# Minibinder design against a Sphingomonas gene transfer agent family protein

The target is a gene transfer agent family protein from Sphingomonas.

Target sequence: MATPIGGVRFEAGGRTRSLRFTTNALCMAEEALDKRVIEIATELEMGVGVRTLRTLFWAGGDDQQATMAQVGDLIDEIGVRKATELALDAFAAAFPVTEGKGGGEANPQ

Starting binder sequence: DAREARREFRRLLRFIRDNPDASYKELIRAIAEEIRDIFKENGREARRQARLFLDDLKRERREFSEDQRKPLDSLSRLIIIFLNIN

None of these binders has been made or tested, and all structures and binding effects are predictions.

1. Changing binder Arg29 to His, Ala32 to Gly and Ile81 to Leu appears detrimental to predicted binding. In the starting design, the first baseline, Arg29 lies against target Met46 and Ala32 grazes it, while Ile81 sits among target Val37, Ile38, Phe91 and Phe95. Leucine may fit that hydrophobic patch less well, but the variant cannot be placed reliably and no single substitution can be blamed.

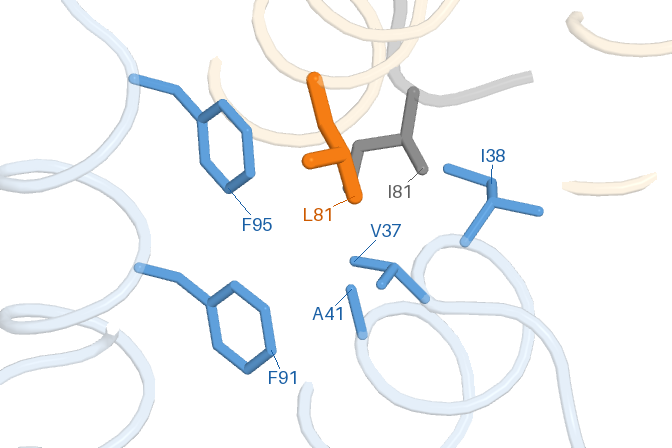
Binder Ile81 to Leu, with the old side chain gray, the new one orange, and target residues including Val37, Ile38, Phe91 and Phe95 blue. Each close-up shows one of several predicted models, with close polar atoms joined by dashes; a bond that most other predictions lack is treated as absent in the text.

2. My guess from the prediction is that Arg29 to Glu leaves binding about unchanged. Both side chains pack on target Met46 from helix 2, suggesting that their carbon stems matter more than their charge. The pose shifts: binder Ser74 gains packing on target Glu45, while Ser76 and Arg77 lose their hold on target Val97. The baseline stays.

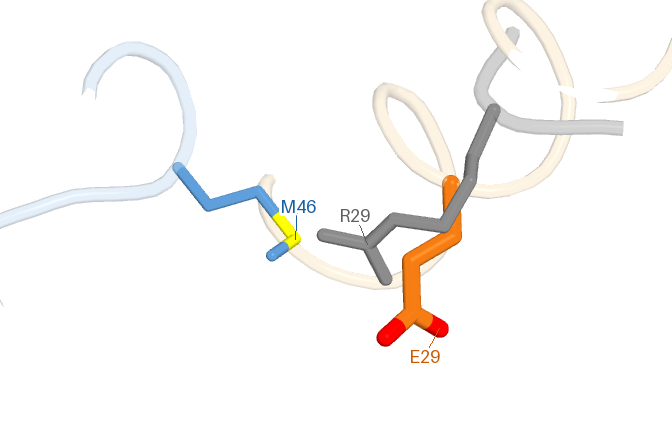
Arg29 to Glu beside target Met46, with the old binder laid onto the new pose.

3. With Asp73 to Tyr, Arg77 to Lys and Asn86 to Leu, the predicted grip on the target loosens. Baseline Arg77, on helix 4, rests on target Ala92 and Val97; the other two positions only skim the target. Lysine keeps the charge with less reach, a possible cost, but the uncertain pose leaves the cause open.

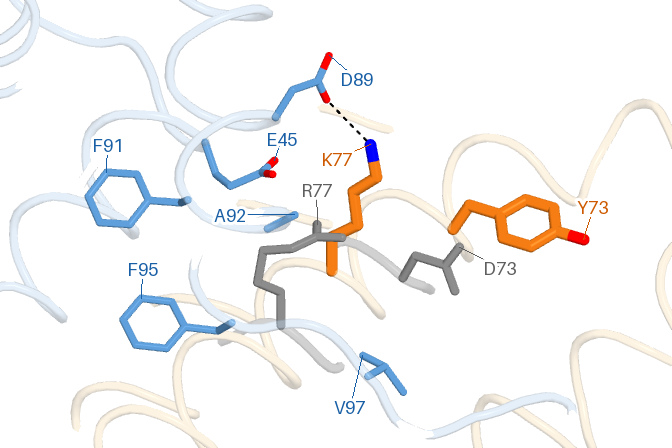
Arg77 to Lys and Asp73 to Tyr near target Ala92, Phe95 and Val97.

4. Introduced into the baseline, Lys40 to Arg, Arg77 to Gln and Leu78 to Ile produce a predicted loss in binding. Lys40 has no lasting target contact, whereas Arg77 and Leu78 both do, the latter with target Ala41 and Glu45. The helix 4 pair is therefore the likelier cause, although no dependable pose emerges.

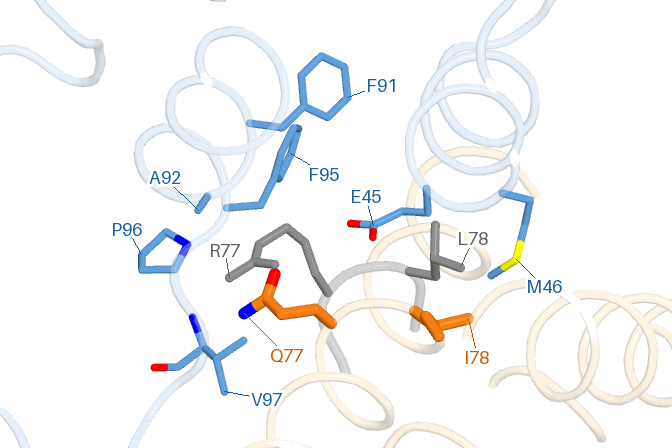
Arg77 to Gln and Leu78 to Ile, laid onto the earlier pose, near target Glu45, Ala92 and Val97.

5. The modelled interaction of the variant carrying Lys58 to Met and Asp73 to Gln loses strength against the baseline. Lys58, on helix 3, only brushes target Thr98, as Asp73 does target Val97. Such marginal contacts do not explain the loss, and the variant's placement is uncertain.

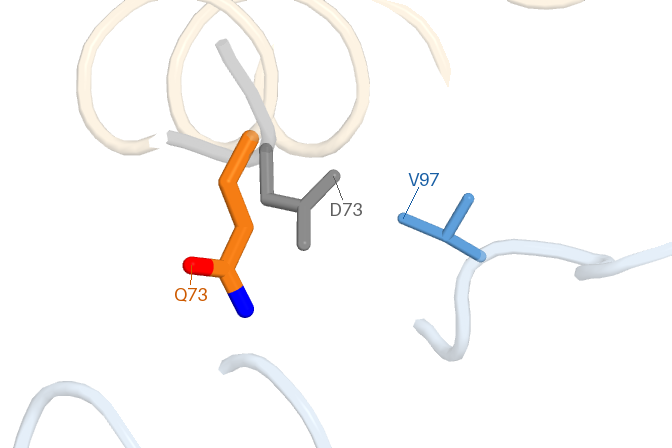
Asp73 to Gln beside target Val97.

6. Leu78 to Ile alone is expected to weaken binding. Leucine packs against target Ala41 and Glu45, but with isoleucine the complex has no well-defined pose. Isoleucine is just as hydrophobic but branches nearer the backbone, so shape probably matters here. This substitution could also account for the loss in variant 4.

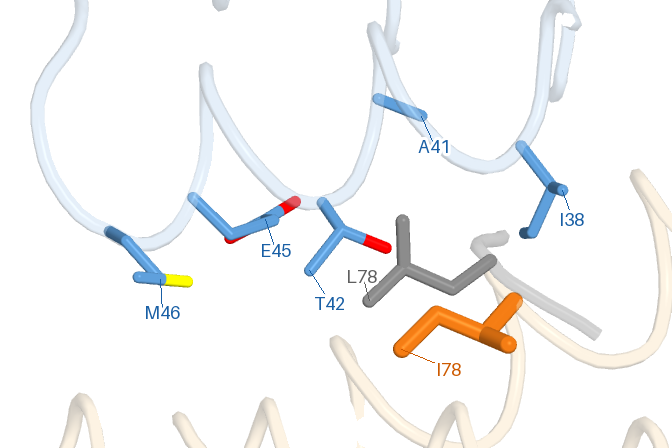
Leu78 to Ile facing target Ala41, Thr42 and Glu45.

7. Pairing Arg29 to His with Ser74 to Asp appears harmful to computed binding. Ser74, on helix 4, hydrogen-bonds to target Glu45, and aspartate would replace that donor with a repelling charge. The pose is unreliable, however, and His29 may also disturb packing on target Met46.

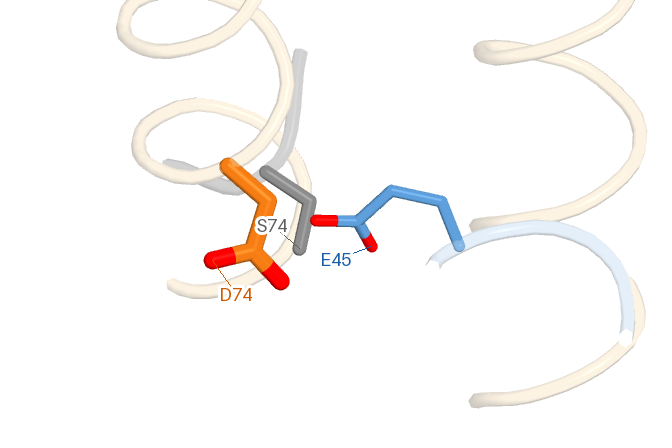
Ser74 to Asp beside target Glu45.

8. My reading of the model is that Leu78 to Glu weakens binding greatly. No trustworthy pose remains. Where leucine covers target Ala41 and the stem of Glu45, glutamate would bury a charge next to another acid, a plausible reason why it fares worse than isoleucine.

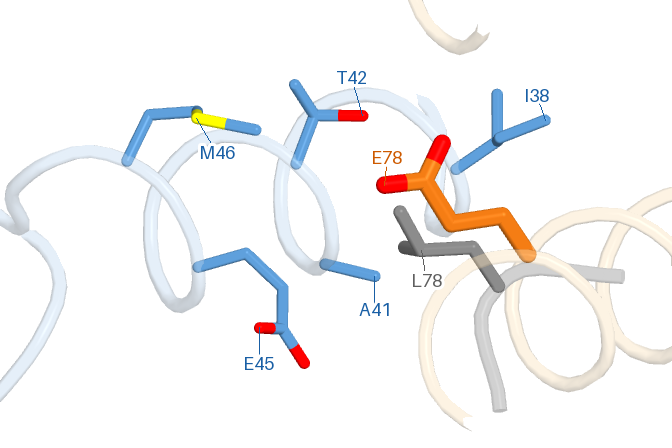
Leu78 to Glu facing target Ala41, Thr42 and Glu45.

9. With Leu78 to Glu and Ile81 to Phe together, the predicted grip loosens sharply. The binder again cannot be placed with confidence. Phenylalanine might crowd target Phe91 and Phe95, but Glu78 causes a large loss by itself, so this shows only that Phe81 does not rescue it.

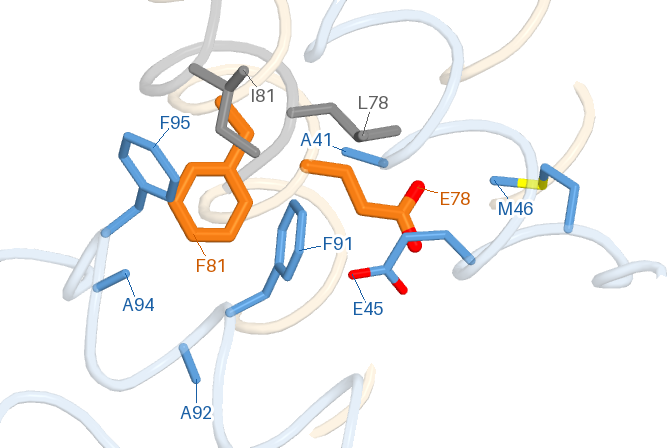
Ile81 to Phe and Leu78 to Glu, laid onto the earlier pose, near target Glu45, Phe91 and Phe95.

10. Introduced into the baseline, Ala32 to Tyr and Ile85 to Thr produce a predicted gain in binding. Alanine hardly reaches target Met46, whereas the tyrosine ring extends from helix 2 onto target Ile38 and Thr42. Thr85 keeps isoleucine's contacts with target Val37 and Phe95. The pose shifts, and binder Arg77 leaves target Ala92 and Val97. The ring's added packing is a plausible source of the gain, though it is not tested alone. This variant becomes the baseline.

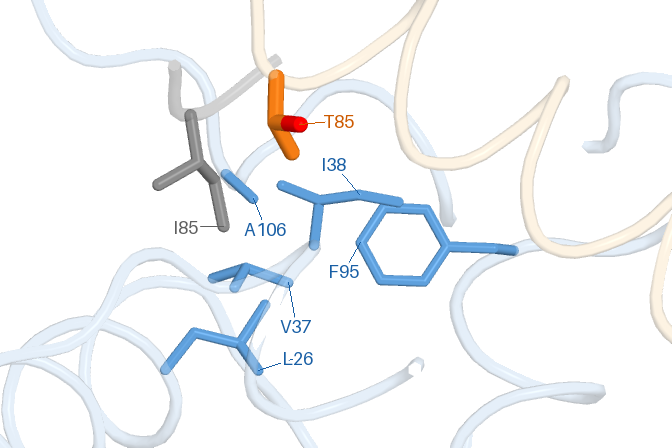
Ile85 to Thr near target Val37, Ile38 and Phe95.

11. The computed interaction of the variant with Leu78 to Ala and Ile81 to Met loses much of the baseline's strength. Leu78 now covers target Ile38, Ala41 and Thr42, and Ile81 meets target Ile38, Phe91 and Phe95. Shrinking one and making the other more flexible probably undermines the hydrophobic core of the interface, though the variant gives no reliable pose to inspect.

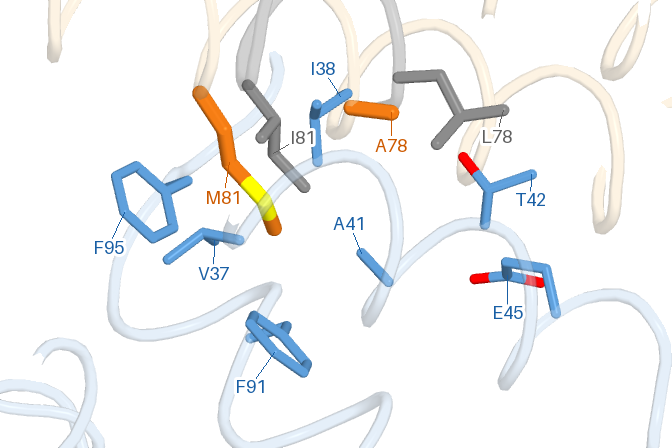
Ile81 to Met and Leu78 to Ala near target Ile38, Ala41, Thr42, Phe91 and Phe95.

12. Tyr32 to Phe with Arg77 to Phe is expected to weaken binding. Phe32 retains the packing on target Ile38 and Thr42. Phe77 spreads over target Ala41, Glu45, Leu88, Phe91 and Ala92, but gives up the salt bridge that baseline Arg77 makes with Glu45. Binder Ile28 also loses contact with that glutamate. The extra packing apparently does not repay these losses, though the missing Tyr32 hydroxyl may contribute.

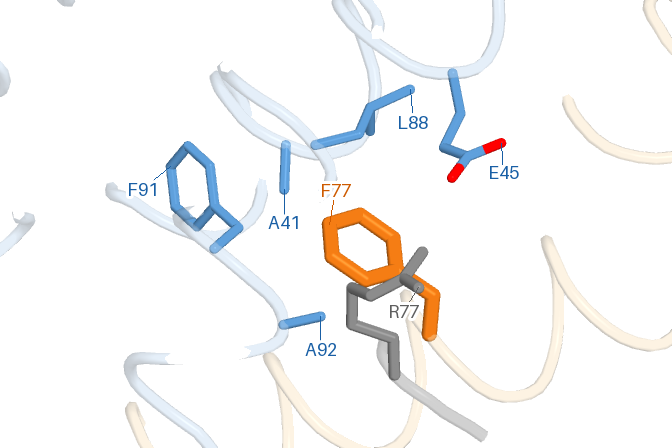
Arg77 to Phe among target Ala41, Glu45, Leu88, Phe91 and Ala92.

13. Tyr24 to His with Lys25 to Arg appears unfavorable for predicted binding. On helix 2, Tyr24 grazes target Glu45 and Lys25 packs on target Met46; neither replacement holds a contact. The pose shifts, returning binder Arg77 to target Ala92 and Val97 but pulling Ile28 off Glu45 and Met46. Poorer anchoring of helix 2 is a likely explanation.

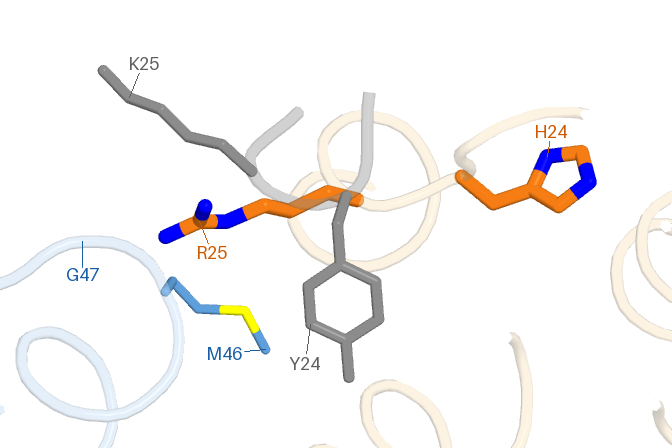
Lys25 to Arg and Tyr24 to His near target Met46 and Gly47, with the old binder laid onto the new pose.

14. Going by the model, my guess is that Asn84 to Gln strengthens binding. Both amides pack on target Phe95 from helix 4, but glutamine is one carbon longer, and the pose shifts. Binder Tyr24 gains a hydrogen bond to target Glu45, Arg77 trades its salt bridge for packing on target Ala92 and Val97, and Leu78 leaves target Thr42. The benefit may come from this reseating. Gln84 joins the baseline.

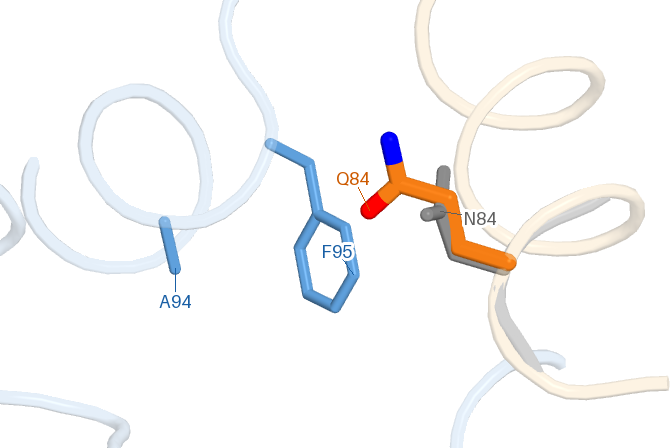
Asn84 to Gln beside target Ala94 and Phe95, with the old binder laid onto the new pose.

15. With Asp55 to Gly and Phe82 to Ala, the predicted grip tightens. Position 55, on helix 3, has no stable target contact either way. Phe82 packs on target Ile38, which alanine only skims, and binder Leu78 loses its Ile38 contact too. These lost contacts do not explain the gain. Both substitutions are carried forward.

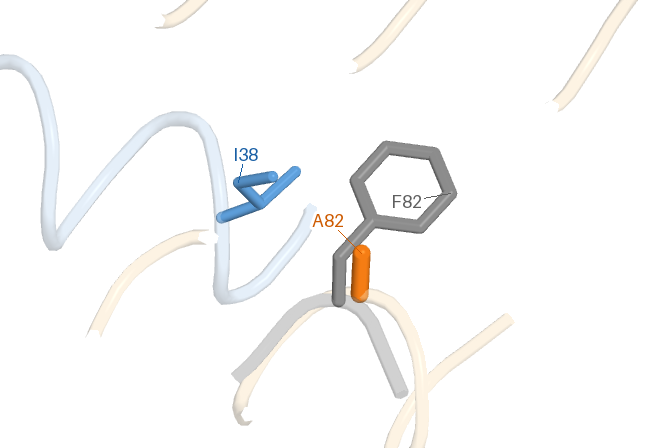
Phe82 to Ala beside target Ile38.

16. Introduced into the baseline, Arg29 to Asn and Arg77 to Tyr produce a large predicted loss in binding. The short asparagine scarcely reaches target Met46, on which Arg29 packs. Baseline Arg77 lies along target Ala92, Phe95 and Val97 and hydrogen-bonds to the Phe95 backbone. Tyr77 instead contacts target Glu45, Phe91 and Ala92, abandoning the loop and that bond. Either change could contribute.

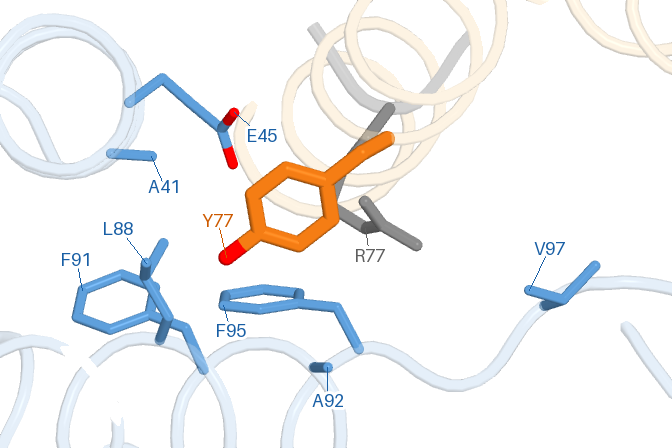
Arg77 to Tyr among target Glu45, Phe91, Ala92, Phe95 and Val97.

17. The modelled interaction of the variant with Arg3 to Glu, Arg11 to Gly and Lys25 to Ala gains strength over the baseline. The two helix 1 positions make no persistent target contact before or after. Ala25 still packs on target Met46, binder Ile28 adds contact with target Thr42, and Asn86 gains a hydrogen bond to target Arg36. A small residue at 25 may let helix 2 settle closer, but the three effects cannot be separated. All are kept.

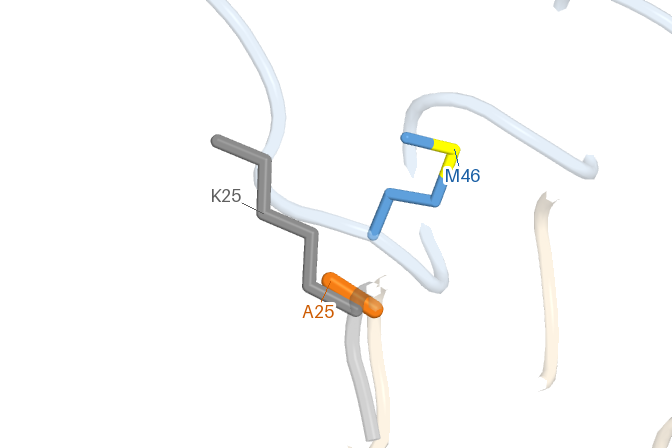
Lys25 to Ala beside target Met46.

Variant 17 is the best design overall, with a confidently modelled interface and far better predicted binding than the start.

Final binder sequence: DAEEARREFRGLLRFIRDNPDASYAELIRAIYEEIRDIFKENGREARRQARLFLGDLKRERREFSEDQRKPLDSLSRLIIIALQTN

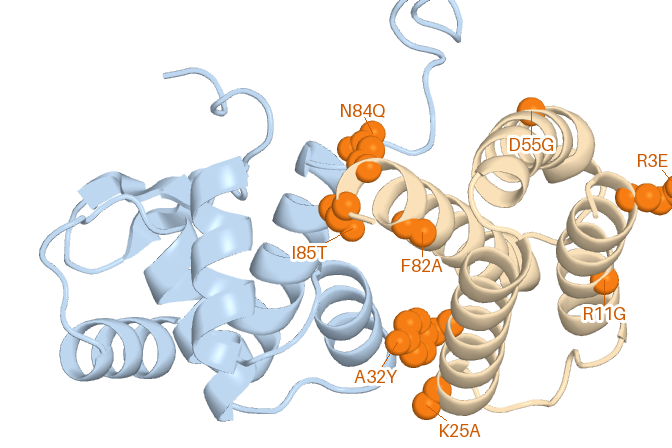
The final complex, with the target pale blue, the binder pale orange and side chains that differ from the start as orange spheres.

The predictions favor a binder that lays two helices over the target's largely hydrophobic surface. On binder helix 4, they favor leucine at 78 against target Ala41 and isoleucine at 81 against target Val37, Ile38 and Phe95. Binder Ser76, Arg77, Ile80, Gln84 and Thr85 cover the target's Phe95 to Val97 loop, with Arg77 bonding to its backbone and Gln84 the only isolated improvement.

On binder helix 2, they favor an aromatic ring at 32 over target Ile38 and Thr42, with Ala25, Ile28 and a long side chain of either charge at 29 around target Met46. The polar anchors are binder Tyr24 and Ser74, donating hydrogen bonds to target Glu45, and binder Asn86 at target Arg36.

The clearest things to avoid are an acid or isoleucine at binder position 78. Replacing Arg77 or Ile81, or putting aspartate at 74, also accompanies weaker predicted binding, though only ever alongside other substitutions.